Researcher: The target is an FCD domain-containing protein from Actinomycetes, possibly just one domain of it, and the binder is a 67-residue minibinder.

Target sequence: MAERPVRGGGREGHAPPGWPAEVRPPGAPDWERTAVGWLLDLCPPDYRAYEVLRRHPAVLARFAAVHVEAAVEGARRGLAHAREDLRDVVPPEALEAAVQAYEREGARLLATGRAVLLVEQALRGGRFVPRL

Starting design: GEEERRRRMIEIIRMMIEIIIQLRQIRERRKRRGVNGDPEENEEDNNLWFELVQRFLELMAELEELQ

Backbone model:
Amino acid sequence: MAERPVRGGGREGHAPPGWPAEVRPPGAPDWERTAVGWLLDLCPPDYRAYEVLRRHPAVLARFAAVHVEAAVEGARRGLAHAREDLRDVVPPEALEAAVQAYEREGARLLATGRAVLLVEQALRGGRFVPRL
Amino acid sequence: GEEERRRRMIEIIRMMIEIIIQLRQIRERRKRRGVNGDPEENEEDNNLWFELVQRFLELMAELEELQ
């Protein structure tokens, strides 16, 4: 069970592959604060009103993961119905552009969801080490 | 060792290229079908597209770990 330094960024430390650029690597000074900020930015603004999410970053990460999962399903449904929904609304060129936008958004959301899971795992490890 | 790591990296790159080809084929099929294409064929292609993107992301993460 050997861990090697990853050849990324040089000075960013030991961020796992797929770690979000907006969040400092796990273990870096203040990394949890940057994680919370990034997670809140992914979520509806009203999540900022829930104190439990601010006080417990692992809970916030779980909420963000569920939110992003729902957004992926929205993109999947939008892609599946785009032609029916839009064929009489816009010219064919615009319809094709909208389909491609759903594809790009779906890919972005899948990558974001993977990044959220990495941050969640780090928050649970970093937050739960004293409990061990 | 290093030869096994290099072999695995080459294999991953080949798989990623194959995925890109498949993603392009899906886009081309959808374009050829046009606005009146069969909904079942479109749904199958949409599902495949999302699965391929997910697999591509997994391979990218594995490749980065090996580098």
């Amino acid at each position: 069970m050997a861990e090697r330094p990853v050849r990324g960024g040089g000075r960013e430390g030991h961020a796992p592959p797929g770690w979000p650029a907006e969040v400092r690597p796990p273990g870096a000074p203040d990394w949890e604060r940057t994680a919370v900020g990034w997670l809140l930015d992914l979520c509806p603004p009203d999540y900022r009103a829930y104190e439990v999410l601010r006080r417990h970053p692992a809970v916030l990460a779980r909420f963000a993961a569920v939110h992003v999962e729902a957004a992926v399903e929205g993109a999947r449904r939008g892609l599946a119905h785009a032609r029916e929904d839009l064929r009489d609304v816009v010219p064919p060129e615009a319809l094709e552009a909208a389909v491609q936008a759903y594809e790009r958004e779906g890919a972005r959301l899948l990558a974001t969801g993977r990044a959220v899971l990495l941050v969640e795992q780090a928050l649970r490890g970093g937050r739960f080490v004293p409990r061990l | 060792g290093e030869e096994e790591r290099r072999r695995r990296m080459i294999e991953i790159i080949r798989m990623m290229i194959e995925i890109i080809i498949q993603l392009r084929q899906i886009r081309e099929r959808r374009k050829r079908r046009g606005v009146n294409g069969d909904p079942e064929e479109n749904e199958e292609d949409n599902n495949l597209w999302f699965e391929l993107v997910q697999r591509f992301l997994e391979l990218m993460a594995e490749l980065e770990e090996l580098q």

How does this design sit on the target?

Modeller: It has two helices joined by a loop. Along the second helix, binder Asn46, Trp49, Phe50, Val53 and Leu57 lie against a helical target surface that includes Leu79, Gly106 and Leu110, while binder Glu64 reaches target Pro17. From the first helix, binder Arg27 and Arg30 form salt bridges with target Glu103. All structures and binding changes here are computed predictions, not laboratory measurements.

Researcher: What happens with arginine 27 to lysine and glutamate 58 to serine in the binder?

Modeller: A large predicted loss, so the start remains the running best. Originally, binder Arg27 pairs with target Glu103 and binder Glu58 grazes target Arg114, but this variant cannot be placed reliably. The shorter lysine may pair less well, though either substitution could be responsible.

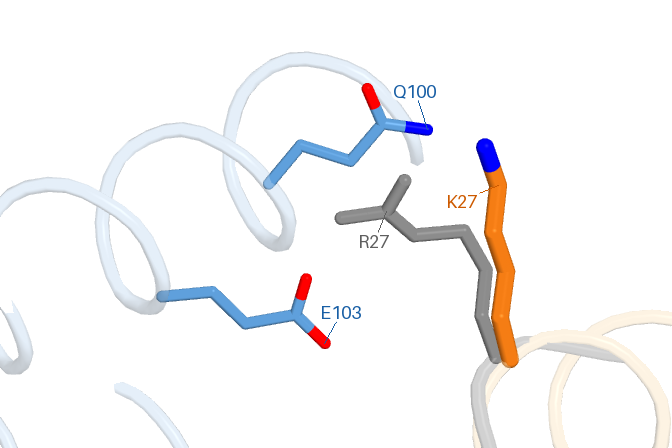
Arginine 27 to lysine, overlaid on the earlier pose, with the old side chain gray, the new one orange, and target Gln100 and Glu103 blue. The close-ups each come from a single predicted structure, whose polar contacts are dashed; the text follows the consensus of the predictions, so the two can differ.

Researcher: What about leucine 66 to methionine?

Modeller: Predicted affinity is about the same, and the substitution is not kept. Neither side chain holds a steady contact with the target from this spot near the binder's end.

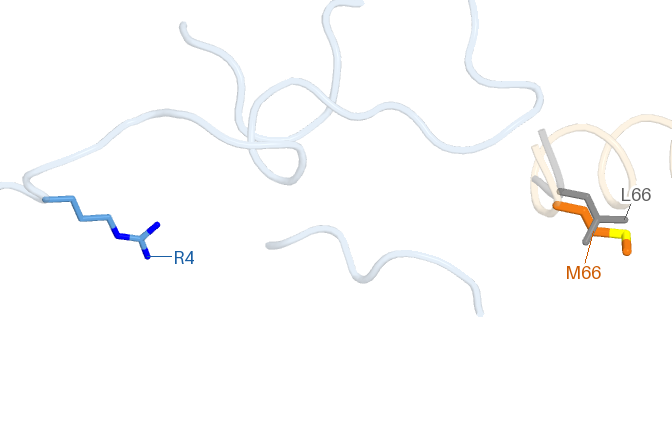
Leucine 66 to methionine, with target Arg4.

Researcher: And glutamine 54 to aspartate with glutamate 65 to tryptophan?

Modeller: That variant comes out ahead in the prediction and becomes the running best. Binder Gln54 only brushes target Leu110 and Arg114, whereas Asp54 makes a salt bridge and a backbone hydrogen bond with that arginine. Binder Glu65 hardly reaches target Pro17, whereas Trp65 rests against target loop residues Pro16, Pro17, Phe128, Val129 and Pro130. A broad aromatic ring suits prolines and other nonpolar groups, but this pair alone cannot tell us which substitution matters.

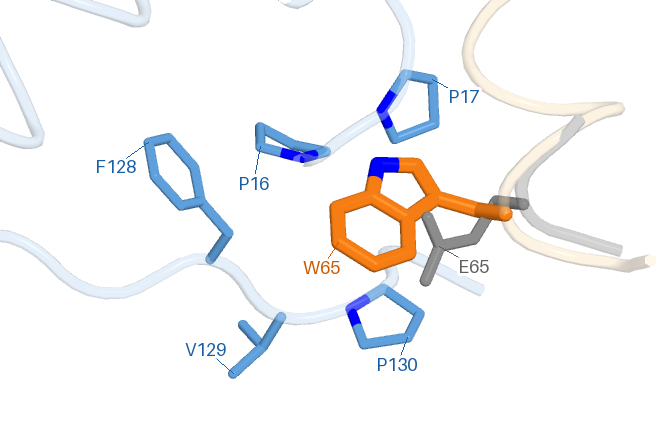
Glutamate 65 to tryptophan, with target Pro16, Pro17, Phe128, Val129 and Pro130.

Researcher: How does glutamate 58 to proline fare?

Modeller: It is computed to be unfavorable. The proline presses against target Arg114, which the glutamate only skims, and binder Asn36 gains a hydrogen bond to target Arg87. Those contacts do not explain the loss. Proline lacks the backbone amide hydrogen that a helix uses, so it may disturb the binder's second helix.

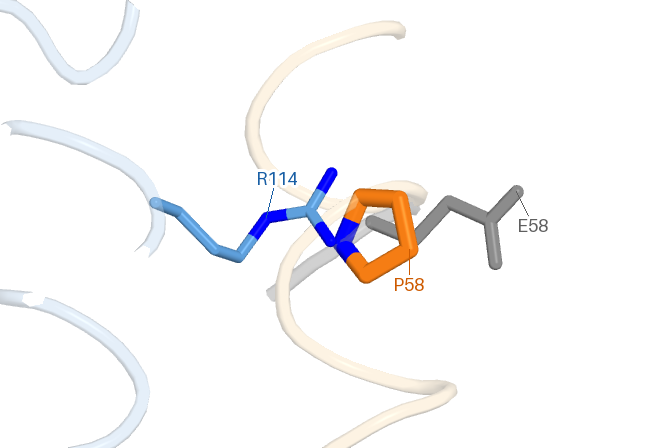
Glutamate 58 to proline, with target Arg114.

Researcher: What does phenylalanine 50 to leucine do?

Modeller: Predicted affinity is much lower. Binder Phe50 lies against target Ala75, Arg76, Leu79 and Gly106, and with leucine no dependable binding arrangement emerges. The small alanine and glycine probably leave a hollow that a ring fills more fully than leucine can.

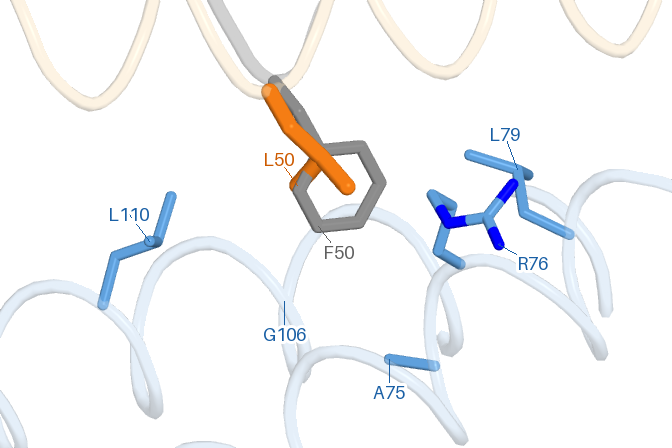
Phenylalanine 50 to leucine, with target Ala75, Arg76, Leu79, Gly106 and Leu110.

Researcher: And asparagine 47 to glutamate?

Modeller: The prediction is essentially unchanged, so asparagine stays. Its faint contact with target Arg76 disappears, and the glutamate finds no steady partner despite its complementary charge. Elsewhere, binder Lys31 meets target Glu96, while binder Arg27 approaches the similarly charged target Arg104.

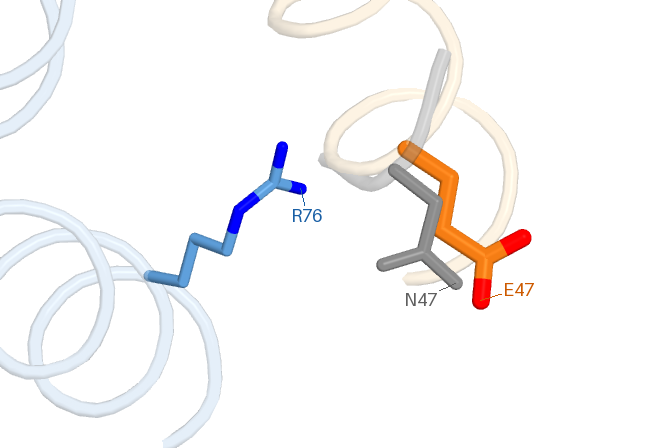
Asparagine 47 to glutamate, with target Arg76.

Researcher: What about phenylalanine 50 to isoleucine?

Modeller: It comes out far behind in the prediction, with no trustworthy placement on the target. Isoleucine is hydrophobic, but it branches close to the backbone and probably cannot reproduce the ring's reach between target Leu79 and Gly106.

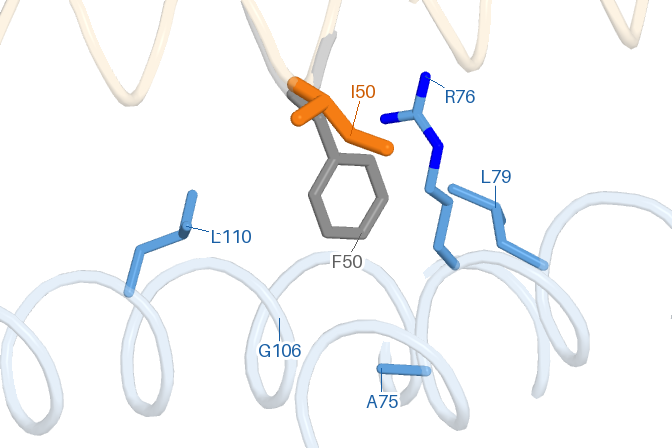
Phenylalanine 50 to isoleucine, overlaid on the earlier pose, with target Ala75, Arg76, Leu79 and Gly106.

Researcher: How does aspartate 54 to asparagine compare?

Modeller: It is about level in the prediction, and the running best keeps aspartate. The salt bridge and hydrogen bond to target Arg114 give way to glancing contacts with target Leu110 and Arg114. Binder Val35 gains contact with target Arg87, and binder Arg30 loses its packing against target Arg83. Since the salt bridge seems dispensable, binder Trp65 is the likelier source of the earlier gain.

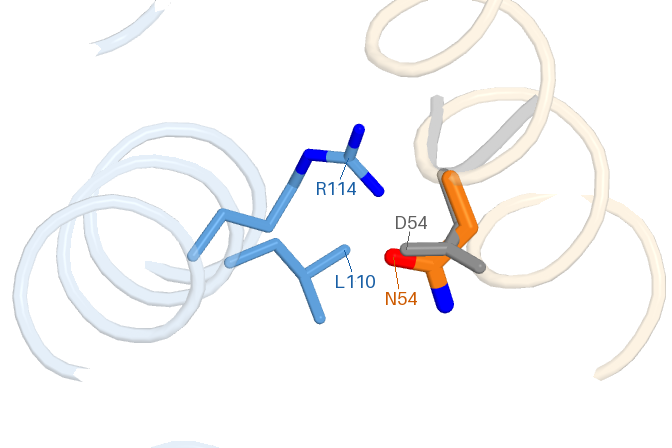
Aspartate 54 to asparagine, with target Leu110 and Arg114.

Researcher: And phenylalanine 50 to threonine?

Modeller: This is computed to be strongly unfavorable, and the binder's position becomes uncertain. Threonine is small and partly polar, so it would presumably leave much of the patch around target Leu79 and Gly106 uncovered.

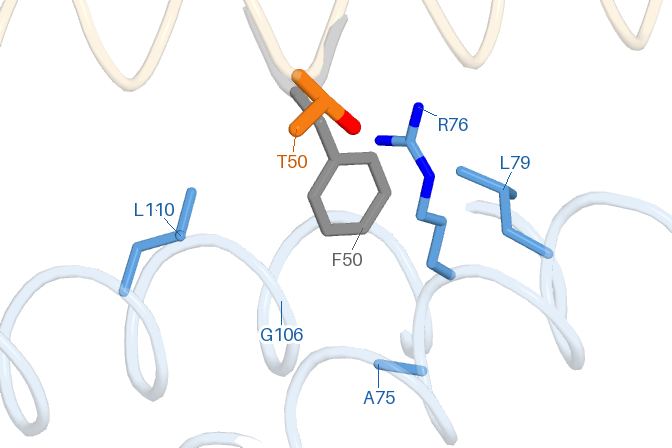
Phenylalanine 50 to threonine, overlaid on the earlier pose, with target Ala75, Arg76, Leu79 and Gly106.

Researcher: What happens with arginine 27 to aspartate plus phenylalanine 50 to methionine?

Modeller: The pair gives a predicted loss. Binder Asp27 puts a negative charge beside target Glu103, replacing a salt bridge. Binder Met50 touches target Gly106 and Leu110 but lacks the ring's contacts with target Ala75, Arg76 and Leu79. Binder Arg30 also stops packing against target Arg83 and Val99, while binder Glu43 and Asp54 pick up target Ala80 and Leu110, respectively. Charge repulsion and poorer filling are both plausible causes.

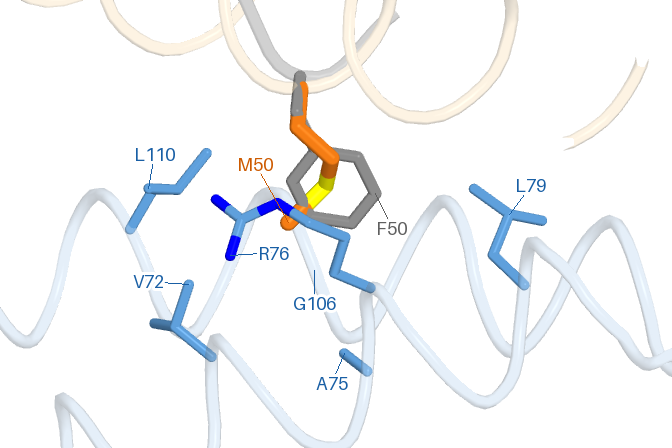
Phenylalanine 50 to methionine, with target Val72, Ala75, Arg76, Leu79, Gly106 and Leu110.

Researcher: What about leucine 57 to methionine with glutamate 58 to valine?

Modeller: Predicted affinity is lower, and the variant has no reliable pose to inspect. In the running best, binder Leu57 nestles against target Leu110, Ala111 and Arg114, and binder Glu58 just grazes that arginine. Flexible methionine might fit less snugly, or valine might weaken the helix, but their effects cannot be separated.

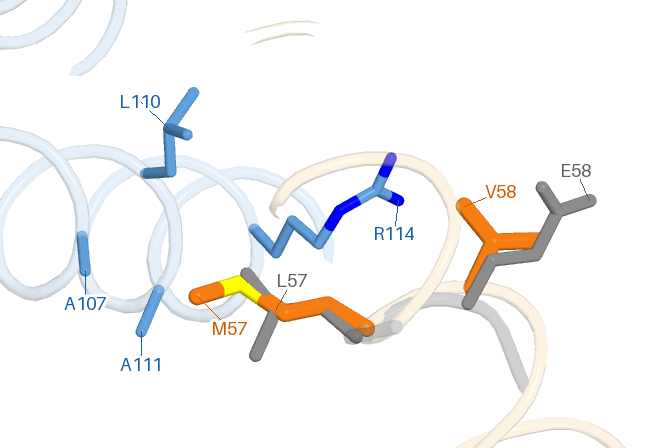
Leucine 57 to methionine and glutamate 58 to valine, with target Ala107, Leu110, Ala111 and Arg114.

Researcher: And phenylalanine 50 to methionine by itself?

Modeller: A large predicted loss, with no convincing placement of the binder. A flexible chain seems a poor substitute for the flat ring against target Ala75, Arg76, Leu79 and Gly106. The loss is milder when binder Asp27 accompanies it, which the contacts do not explain, so that pair is weak evidence against aspartate.

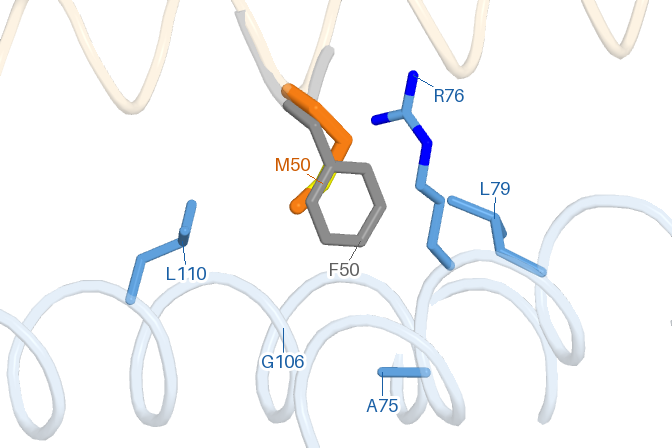
Phenylalanine 50 to methionine, overlaid on the earlier pose, with target Ala75, Arg76, Leu79 and Gly106.

Researcher: How does asparagine 46 to arginine fare?

Modeller: It comes out behind in the prediction. Binder Asn46 lies against target Leu79, and arginine keeps that contact while adding target Ala80. Both partners are nonpolar, so a long, charged side chain may cost more to accommodate than the extra contact returns.

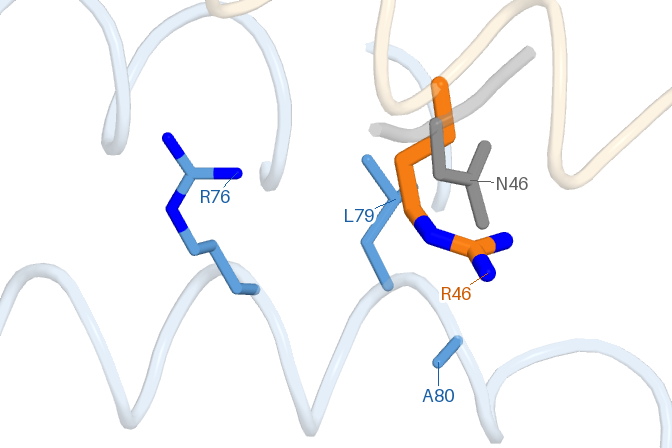
Asparagine 46 to arginine, with target Arg76, Leu79 and Ala80.

Researcher: What does leucine 66 to arginine do?

Modeller: There is no appreciable predicted change, so leucine stays. In the running best it touches target Leu132, and arginine instead hydrogen bonds to that residue's backbone. Binder Val35 adds a backbone hydrogen bond to target Arg87. Binder position 66 appears to tolerate quite different chemistries.

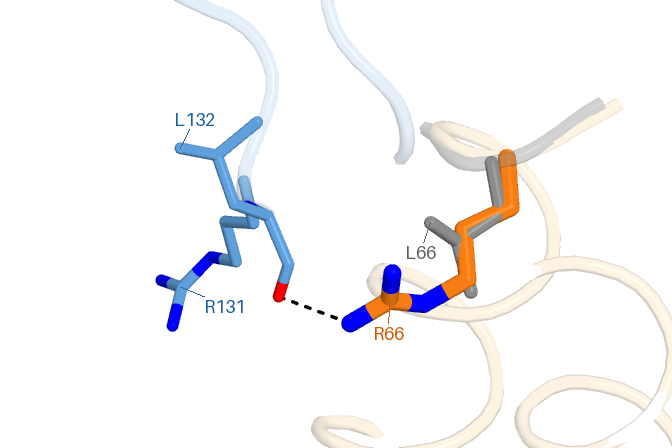
Leucine 66 to arginine, with target Arg131 and Leu132.

Researcher: And phenylalanine 50 to asparagine with leucine 57 to tyrosine?

Modeller: The variant falls far behind in the prediction, and where it would sit is unclear. Asparagine puts a small polar group where the ring meets target Leu79, and tyrosine may be too bulky for leucine's place beside target Leu110 and Ala111. Either could contribute.

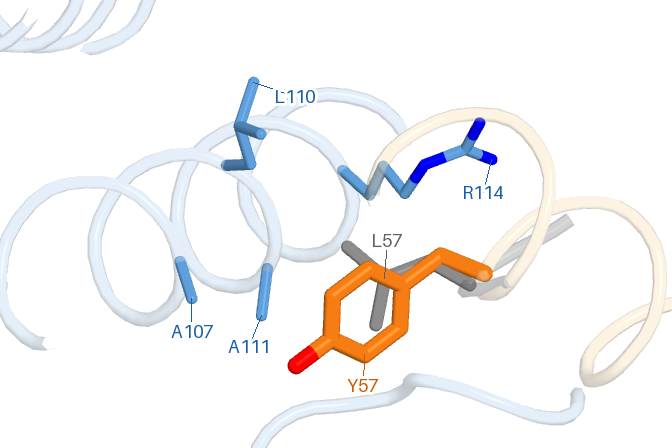
Leucine 57 to tyrosine, overlaid on the earlier pose, with target Ala107, Leu110, Ala111 and Arg114.

Researcher: What about arginine 30 to methionine?

Modeller: A predicted gain, making this the running best. Binder Arg30 pairs with target Glu103 and touches target Val99, but it also lies against the positively charged target Arg83. Methionine gives up those interactions apart from a light touch on that arginine. Binder Lys31 and Val35 now settle against target Arg83, and the lysine also meets target Glu96. Relief of charge repulsion, along with this repacking, may outweigh the lost salt bridge.

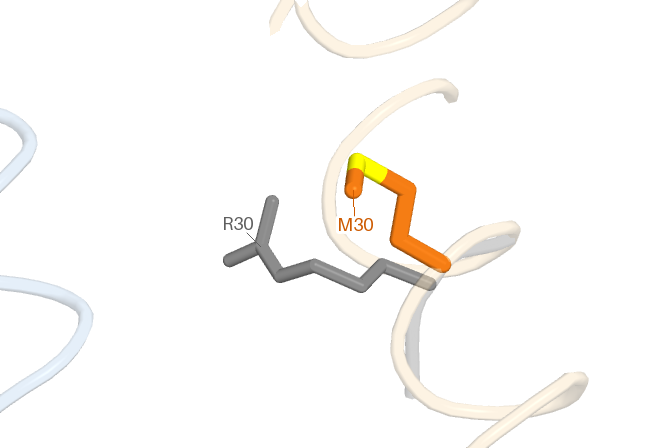
Arginine 30 to methionine, with the old binder overlaid on the new pose and no target residue near enough to draw.

Researcher: How does phenylalanine 50 to tyrosine compare?

Modeller: It is computed to be unfavorable. In the running best, binder Phe50 contacts target Val72, Ala75, Arg76, Leu79, Gly106 and Leu110. Tyrosine hydrogen bonds to the backbone of target Arg76 but loses target Ala75 and Leu79. Elsewhere, binder Asn47 gains a hydrogen bond to target Arg76, and binder Arg27 leans against target Glu103. The hydroxyl probably shifts the ring away from its preferred nonpolar seat.

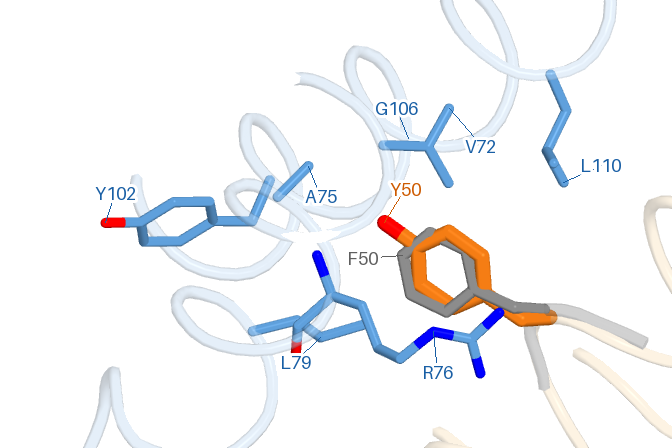
Phenylalanine 50 to tyrosine, with target Val72, Ala75, Arg76, Leu79, Tyr102, Gly106 and Leu110.

Researcher: And asparagine 46 to alanine?

Modeller: Predicted affinity is much higher, and this variant becomes the running best. Beforehand, binder Asn46 hydrogen bonds to the backbone of target Arg76 and touches target Ala80. Alanine instead sits against target Leu79 and Ala80. Target Arg76 gains a salt bridge from binder Glu43 and a hydrogen bond from binder Asn47, while binder Asn36 hydrogen bonds to target Arg87. A small, nonpolar, helix-favoring residue may let the surfaces fit more closely, which is consistent with the loss for arginine here.

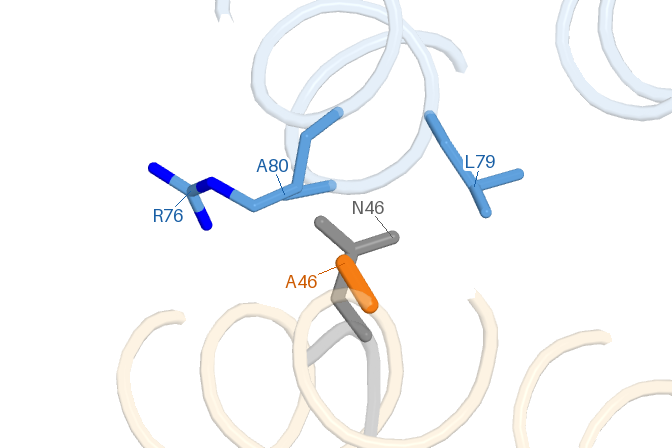
Asparagine 46 to alanine, with target Arg76, Leu79 and Ala80.

Researcher: Which design is best overall?

Modeller: The one carrying arginine 30 to methionine, asparagine 46 to alanine, glutamine 54 to aspartate and glutamate 65 to tryptophan. It comes out far ahead of the start in the prediction, and its interface is modelled with confidence.

Final design: GEEERRRRMIEIIRMMIEIIIQLRQIRERMKRRGVNGDPEENEEDANLWFELVDRFLELMAELEWLQ

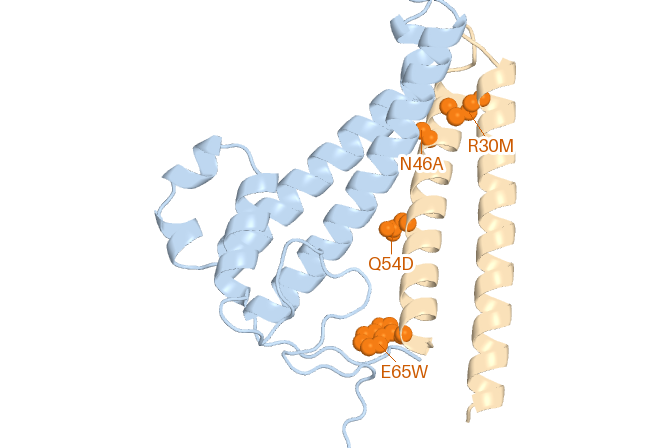
The whole final complex, with the target pale blue, the binder pale orange, and side chains that differ from the start as orange spheres.

Researcher: So what does this target want from a binder?

Modeller: The predictions favor a closely fitted nonpolar face on the binder's second helix. At its center is Phe50, spanning the patch around target Ala75, Leu79 and Gly106, where every replacement tried falls behind, even tyrosine. Beside it, they favor a small alanine at binder position 46, against target Leu79 and Ala80. Binder Trp49, Val53 and Leu57 complete that face, though none is varied alone.

Farther along, the favored design places binder Trp65 against the target's proline-rich loops and binder Asp54 beside target Arg114, although asparagine does about as well at 54. Around the edges, binder Glu43 and Asn47 engage target Arg76, binder Arg27 pairs with target Glu103, and neutral methionine is preferred to arginine at binder position 30, near target Arg83.

The predictions argue against replacing binder Phe50, putting a bulky charged residue at 46, or introducing proline into the helix at 58. They also suggest judging an added hydrogen bond or salt bridge by its surroundings, since it may not repay lost packing or a nearby like charge.